Student: The target is a probable glycine cleavage system H protein from a Candidatus Lokiarchaeota archaeon: MLKVGEIEIPDDLKYSAKHQWAKVEGANIRIGITDFAKKQLKEIVFVEFISQVGDSIDASSDEPIATIESTKAVGEVFTPVSGEIVEINTSLEDDPDANLSDPYGNGWIFLIKPSSKDTDMGNLLDAAAYAEVVKKEL

The starting binder is a nanobody: QVQLQESGGGLVQPGGSLRLSCAASGDTSGLTFYGWYRQSPGKQRELVATINNRGRTLHVYSVKGRFTISRENAKNAWYLQMNSLKPEDTGVYYCHAAPDWRDRSWGQGTQVTVSS

Structure prediction before any mutation:
């Protein structure tokens, strides 16, 4: 577990510079927003799923797959990996703030069947590299 | 710093329409989200609608089909067209704008009152 101040960055995940995390789970990849992103938003009031189960998504696209609204700020979620969405976390529709307060666990957003798993994961940041992104944005 | 100013509020009968405007001035670089919240008497400020730099809109369920958010990029302005107004739409409407993942800025608010 790396930390930048109070911001937690698990060692075993991959990260985008846009504050998404990715975890390999067998043939699939689970994604969500980082602890840094959650702390920037404060209390979450709403999560919009722009992309749905069965949709194909592209890591090079500039189209978001979800939007996260808080009383303080808004964040767009982009996919860190290309593939097909196989599951969304519907608990975020009911209690988004409580679930996103555990951003690496209960706060997951999409489960993706990747189309180019090794390439996409290889392009992501490790925890140390992501920690440097967080330091510069603080 | 960015400064936001609402206009277009007022008193209207049920079923009527209003168009709210928000003008942004100051440092508008980096803004990616633009929108409207409202606060009814005795209640918390709530989301109404947002629009991003690409024109993607979100409207909360209670206003969907009745309210339309739009944005005029060249003028740093965005609008809320409110049709089929109901008494429960009464409140102070605040425009807001924010960079991605950063604190939003707020306007001062404009009163909307829907009563016969």

Where is the site?

Tutor: It centres on target strands carrying acidic Glu48, Glu69 and Glu76 and nonpolar Phe46 and Val74, bordered by helical Ala37 and Gln40 and loops holding Asp62 and Lys72. Every structure and binding effect here is computed, not measured. Numbering is sequential along each chain, with no antibody scheme.

Student: The first trial changes the binder's phenylalanine 33 to threonine, proline 99 to glutamate, and arginines 102 and 104 to lysine. What happens?

Tutor: The starting design has no reliable pose, so its contacts are unknown. The variant scores below it and is dropped. It also lacks a settled pose, leaving no contacts to explain why.

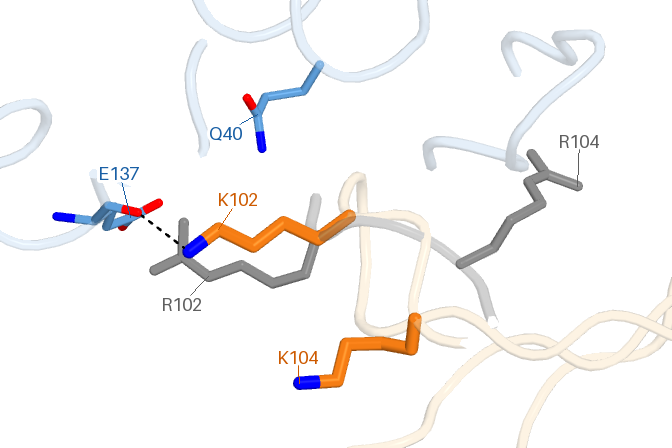
Arginines 102 and 104 to lysine near target Gln40 and Glu137, with the old binder overlaid on the new pose: old side chains gray, new orange, target residues blue. Dashes in these pictures mark polar contacts in a single prediction; the discussion ignores those that don't recur across predictions.

Student: What about arginine 54 to lysine in CDR2, with arginine 104 to lysine in CDR3?

Tutor: Predicted binding is far stronger, making this the best design so far. A pose emerges: Lys54 forms a salt bridge with target Asp62, and Lys104 forms another with target Glu69 while lying along Ser70 to Ala73, making backbone hydrogen bonds. Charge is unchanged, so side-chain shape probably matters, though neither mutation is isolated.

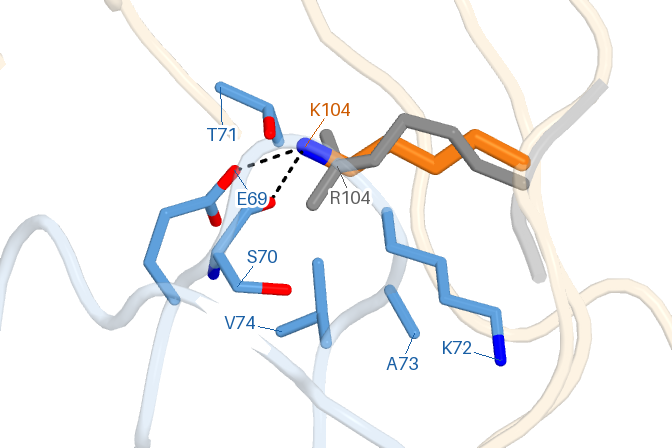
Arginine 104 to lysine beside target Glu69 through Val74.

Student: Next come phenylalanine 33 to threonine, lysine 54 to tyrosine, arginine 56 to histidine and aspartate 100 to threonine.

Tutor: On the target, Phe33 touches Val74 and Glu76, Lys54 pairs with Asp62, Arg56 pairs with Glu48, and Asp100 bonds to Glu76's backbone. The set is predicted to improve binding and is kept. Both salt bridges go, but Tyr54 rests along target Asp62 to Pro64. Thr100 keeps the backbone bond without placing a negative charge beside Glu76, which plausibly relieves repulsion.

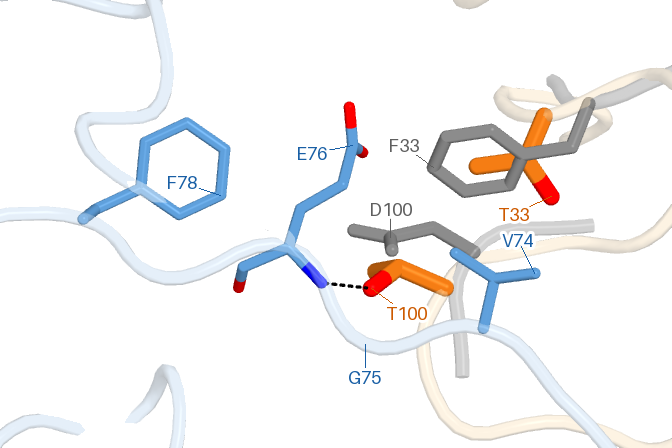
Aspartate 100 and phenylalanine 33 to threonine, near target Val74, Gly75 and Glu76.

Student: And histidine 56 to phenylalanine, leucine 58 to phenylalanine and lysine 104 to glutamate?

Tutor: His56 touches target Ile50, Leu58 meets target Phe46 and Glu48, and Lys104 pairs with target Glu69. The predicted effect is strongly negative, and the set is discarded. No dependable pose remains. Glu104 would probably repel Glu69, although the phenylalanines may also crowd the interface.

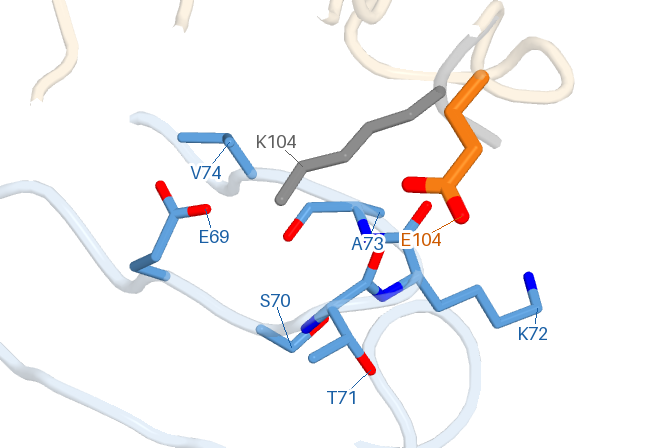
Lysine 104 to glutamate, overlaid on the earlier pose beside target Glu69 through Val74.

Student: How about arginine 102 to phenylalanine with aspartate 103 to glycine?

Tutor: The old residues form salt bridges with target Glu137 and Lys72, respectively. Predicted binding is weaker, so both stay. Phe102 merely leans on Glu137 and Gly103 only grazes the target. Lost charge pairing or a floppier CDR3 could be responsible.

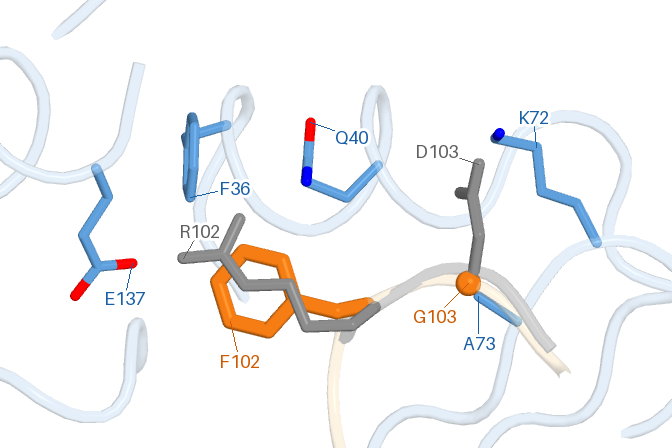
Arginine 102 to phenylalanine and aspartate 103 to glycine, near target Lys72 and Glu137.

Student: What of tyrosine 54 to tryptophan, proline 99 to isoleucine and threonine 100 to tyrosine?

Tutor: Tyr54 lies along target Asp62 to Pro64, Pro99 brushes target Val74, and Thr100 bonds to target Glu76. This variant scores far below the best design so far and has no clear pose. The larger side chains may not fit, or CDR3 may need proline's rigidity.

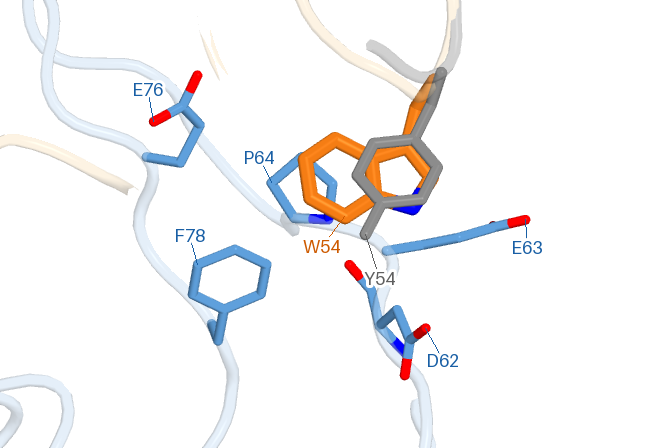
Tyrosine 54 to tryptophan near target Asp62, Glu63 and Pro64.

Student: Then tryptophan 101 to isoleucine with arginine 102 to tyrosine?

Tutor: Trp101 nestles among target His19, Ile33, Ala37, Leu41 and Gly75, while Arg102 pairs with target Glu137. The pair is predicted to impair binding greatly and is dropped. Ile101 still reaches that pocket but misses Ile33 and Gly75, and Tyr102 makes only a hydrogen bond to Glu137. Binder Asp103 also loses target Lys72. Isoleucine may fill the pocket less well than tryptophan's broad ring.

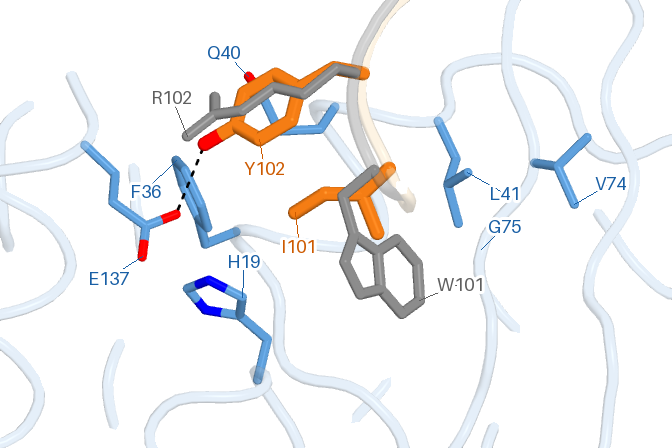
Tryptophan 101 to isoleucine and arginine 102 to tyrosine, near target His19, Leu41 and Glu137.

Student: And arginine 102 to lysine with aspartate 103 to glutamate?

Tutor: Again the bridges to target Glu137 and Lys72 are at stake. The pair is predicted to be harmless but brings no gain, so it is not kept. Lys102 skims target Lys72 to Val74, and Glu103 rests against Lys72. Both bridges vanish, suggesting neither is essential.

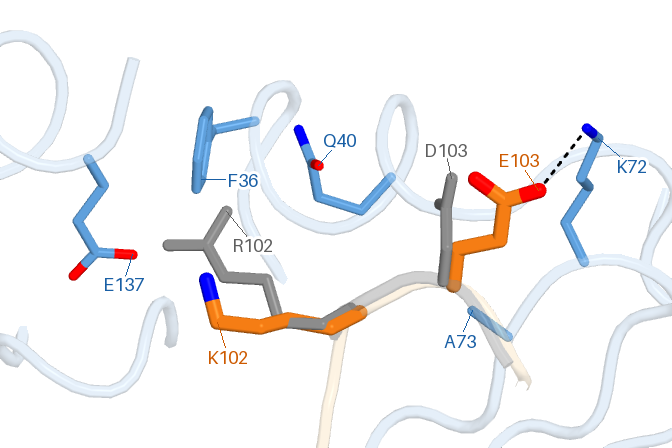
Arginine 102 to lysine and aspartate 103 to glutamate, near target Lys72 and Glu137.

Student: Suppose those same two mutations come with alanine 98 to serine?

Tutor: Ala98 has no lasting target contact. This trio scores above the best design so far and replaces it. Comparison with the previous trial points to Ser98, yet it only brushes target Val74. The contacts explain little; it may influence the loop's shape.

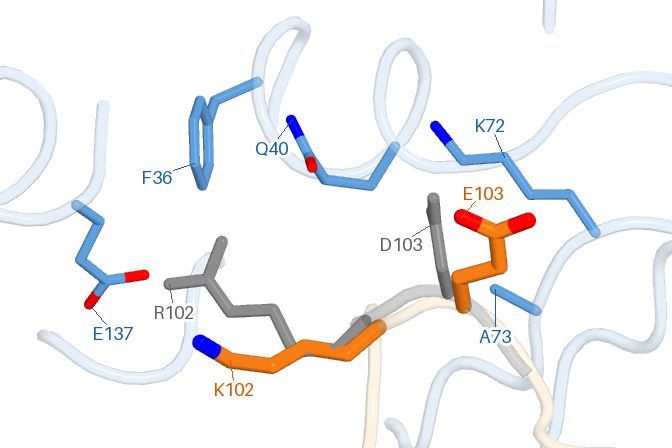
Arginine 102 to lysine and aspartate 103 to glutamate, with target Gln40, Lys72 and Glu137.

Student: What does glycine 30 to arginine do in CDR1?

Tutor: Gly30 makes no consistent contact. Predicted binding is about the same, and glycine stays. Arg30 finds no steady partner either, which probably explains the indifference.

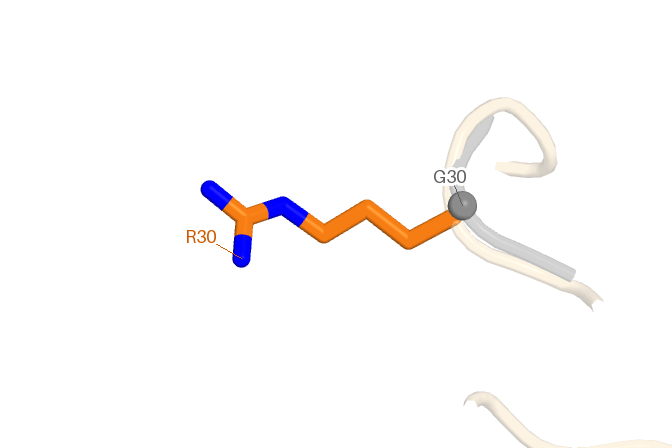
Glycine 30 to arginine, with no target residue near enough to draw.

Student: And asparagine 52 to proline?

Tutor: Asn52 hydrogen-bonds to target Glu76. The mutation is predicted to be harmful and is left out. Pro52 loses that bond, and binder Tyr54 loses its bond to target Asp62's backbone, so proline may distort CDR2.

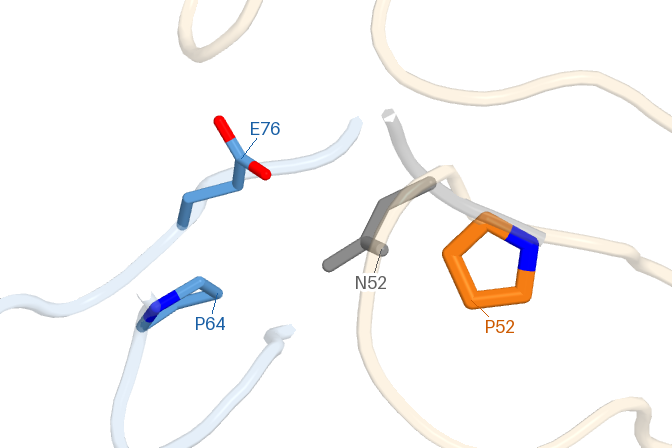
Asparagine 52 to proline near target Pro64 and Glu76.

Student: Next are threonine 33 to serine, tyrosine 54 to arginine, histidine 56 to arginine and lysine 104 to asparagine.

Tutor: Their target partners include Val74, Asp62, Ile50 and Glu69, respectively. Predicted binding is much weaker, and none is kept. The binder no longer docks convincingly. Losing the Glu69 salt bridge is a plausible cause, but four simultaneous mutations prevent a firm assignment.

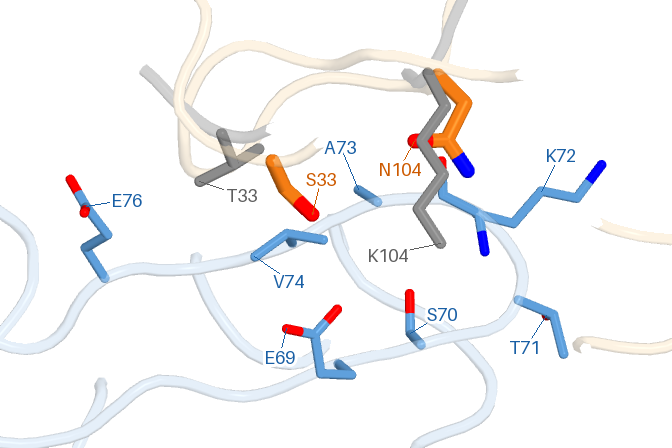
Lysine 104 to asparagine and threonine 33 to serine, near target Glu69, Val74 and Glu76.

Student: What about leucine 58 to valine?

Tutor: Leu58 sits against target Phe46 and Glu48. The predicted effect is positive, and valine is carried forward. It keeps both contacts, while binder framework residue Leu47 now reaches Phe46. The shorter side chain may let the surfaces settle closer.

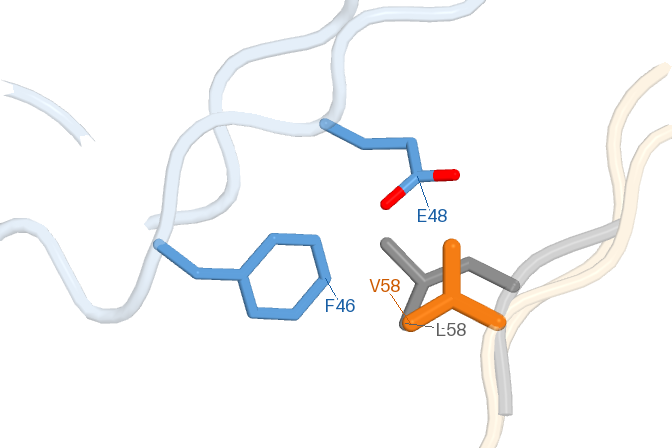
Leucine 58 to valine beside target Phe46 and Glu48.

Student: And threonine 32 to isoleucine, tyrosine 54 to arginine and tryptophan 101 to asparagine?

Tutor: Thr32 hydrogen-bonds to target Glu76, Tyr54 covers the target's Asp62 loop, and Trp101 occupies the pocket by target Leu41. The set is predicted to be very harmful and is rejected. No trustworthy pose survives. Small, polar asparagine probably suits that largely nonpolar pocket poorly, though the other mutations may contribute.

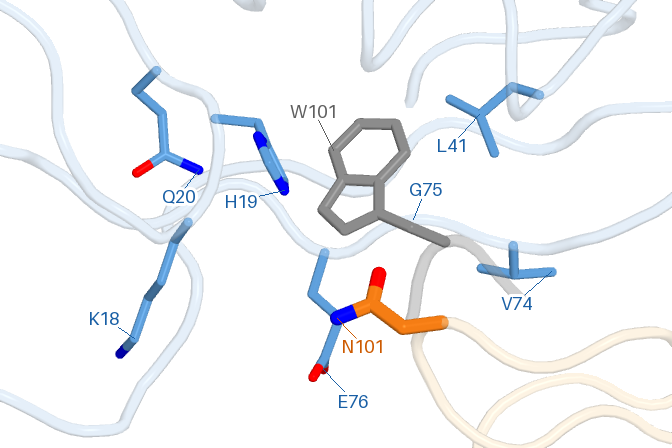
Tryptophan 101 to asparagine near target His19, Leu41 and Gly75.

Student: How does threonine 100 to histidine fare?

Tutor: Thr100 touches target Glu76 and bonds to its backbone. Histidine scores far below it, so threonine stays. His100 keeps the bond and adds contact with target Gly75, while binder Trp101 loses target Gln40. These shifts hardly explain so large a drop; the ring may strain a tight fit.

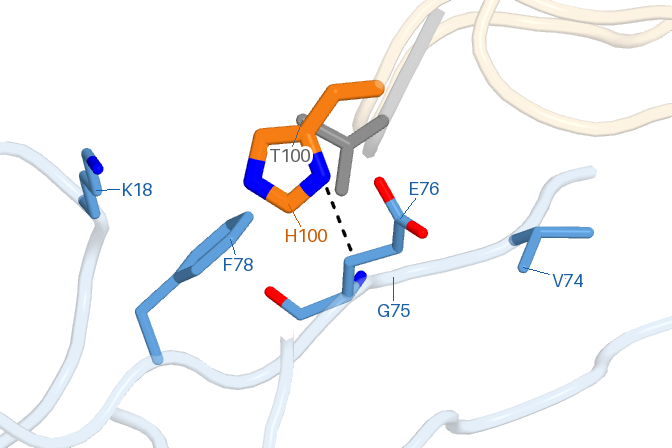
Threonine 100 to histidine near target Gly75, Glu76 and Phe78.

Student: Which design is best overall?

Tutor: The one that gains Val58, with predicted binding far stronger than the start. It also carries Thr33, Tyr54, His56, Ser98, Thr100, Lys102, Glu103 and Lys104: QVQLQESGGGLVQPGGSLRLSCAASGDTSGLTTYGWYRQSPGKQRELVATINNYGHTVHVYSVKGRFTISRENAKNAWYLQMNSLKPEDTGVYYCHASPTWKEKSWGQGTQVTVSS

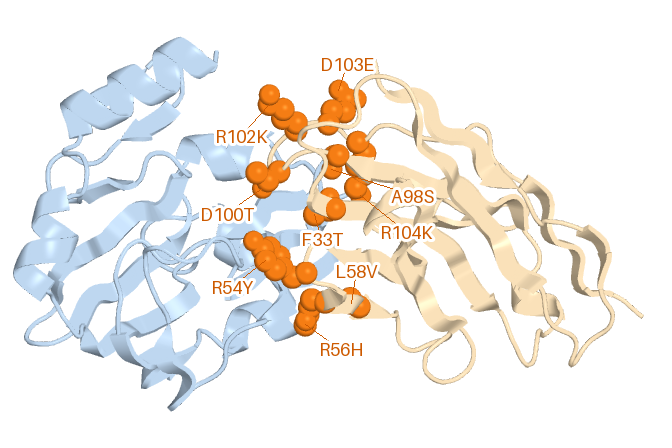
The final complex, target pale blue and binder pale orange, with side chains that differ from the start as orange spheres.

Student: So what does this target want from a binder?

Tutor: The predictions favor a CDR3 that makes backbone hydrogen bonds along target Ser70 to Glu76. It has a large aromatic at 101 for the pocket at target Ile33, Ala37 and Leu41, lysine at 104 for target Glu69, and small, neutral threonine at 100 beside target Glu76. Serine is favored at 98, while 102 and 103 tolerate swaps that preserve charge.

Elsewhere, the favored binder sets Thr32 and Thr33 against target Glu76, Tyr54 along target Asp62 to Pro64, His56 by target Glu48, and compact Val58 on target Phe46. Framework Tyr37 and Leu47 meet target Glu69.

The predictions argue against proline at binder position 52 and histidine at 100. Less certainly, since those mutations come in groups, they also disfavor shrinking Trp101 or removing the positive charge at 104.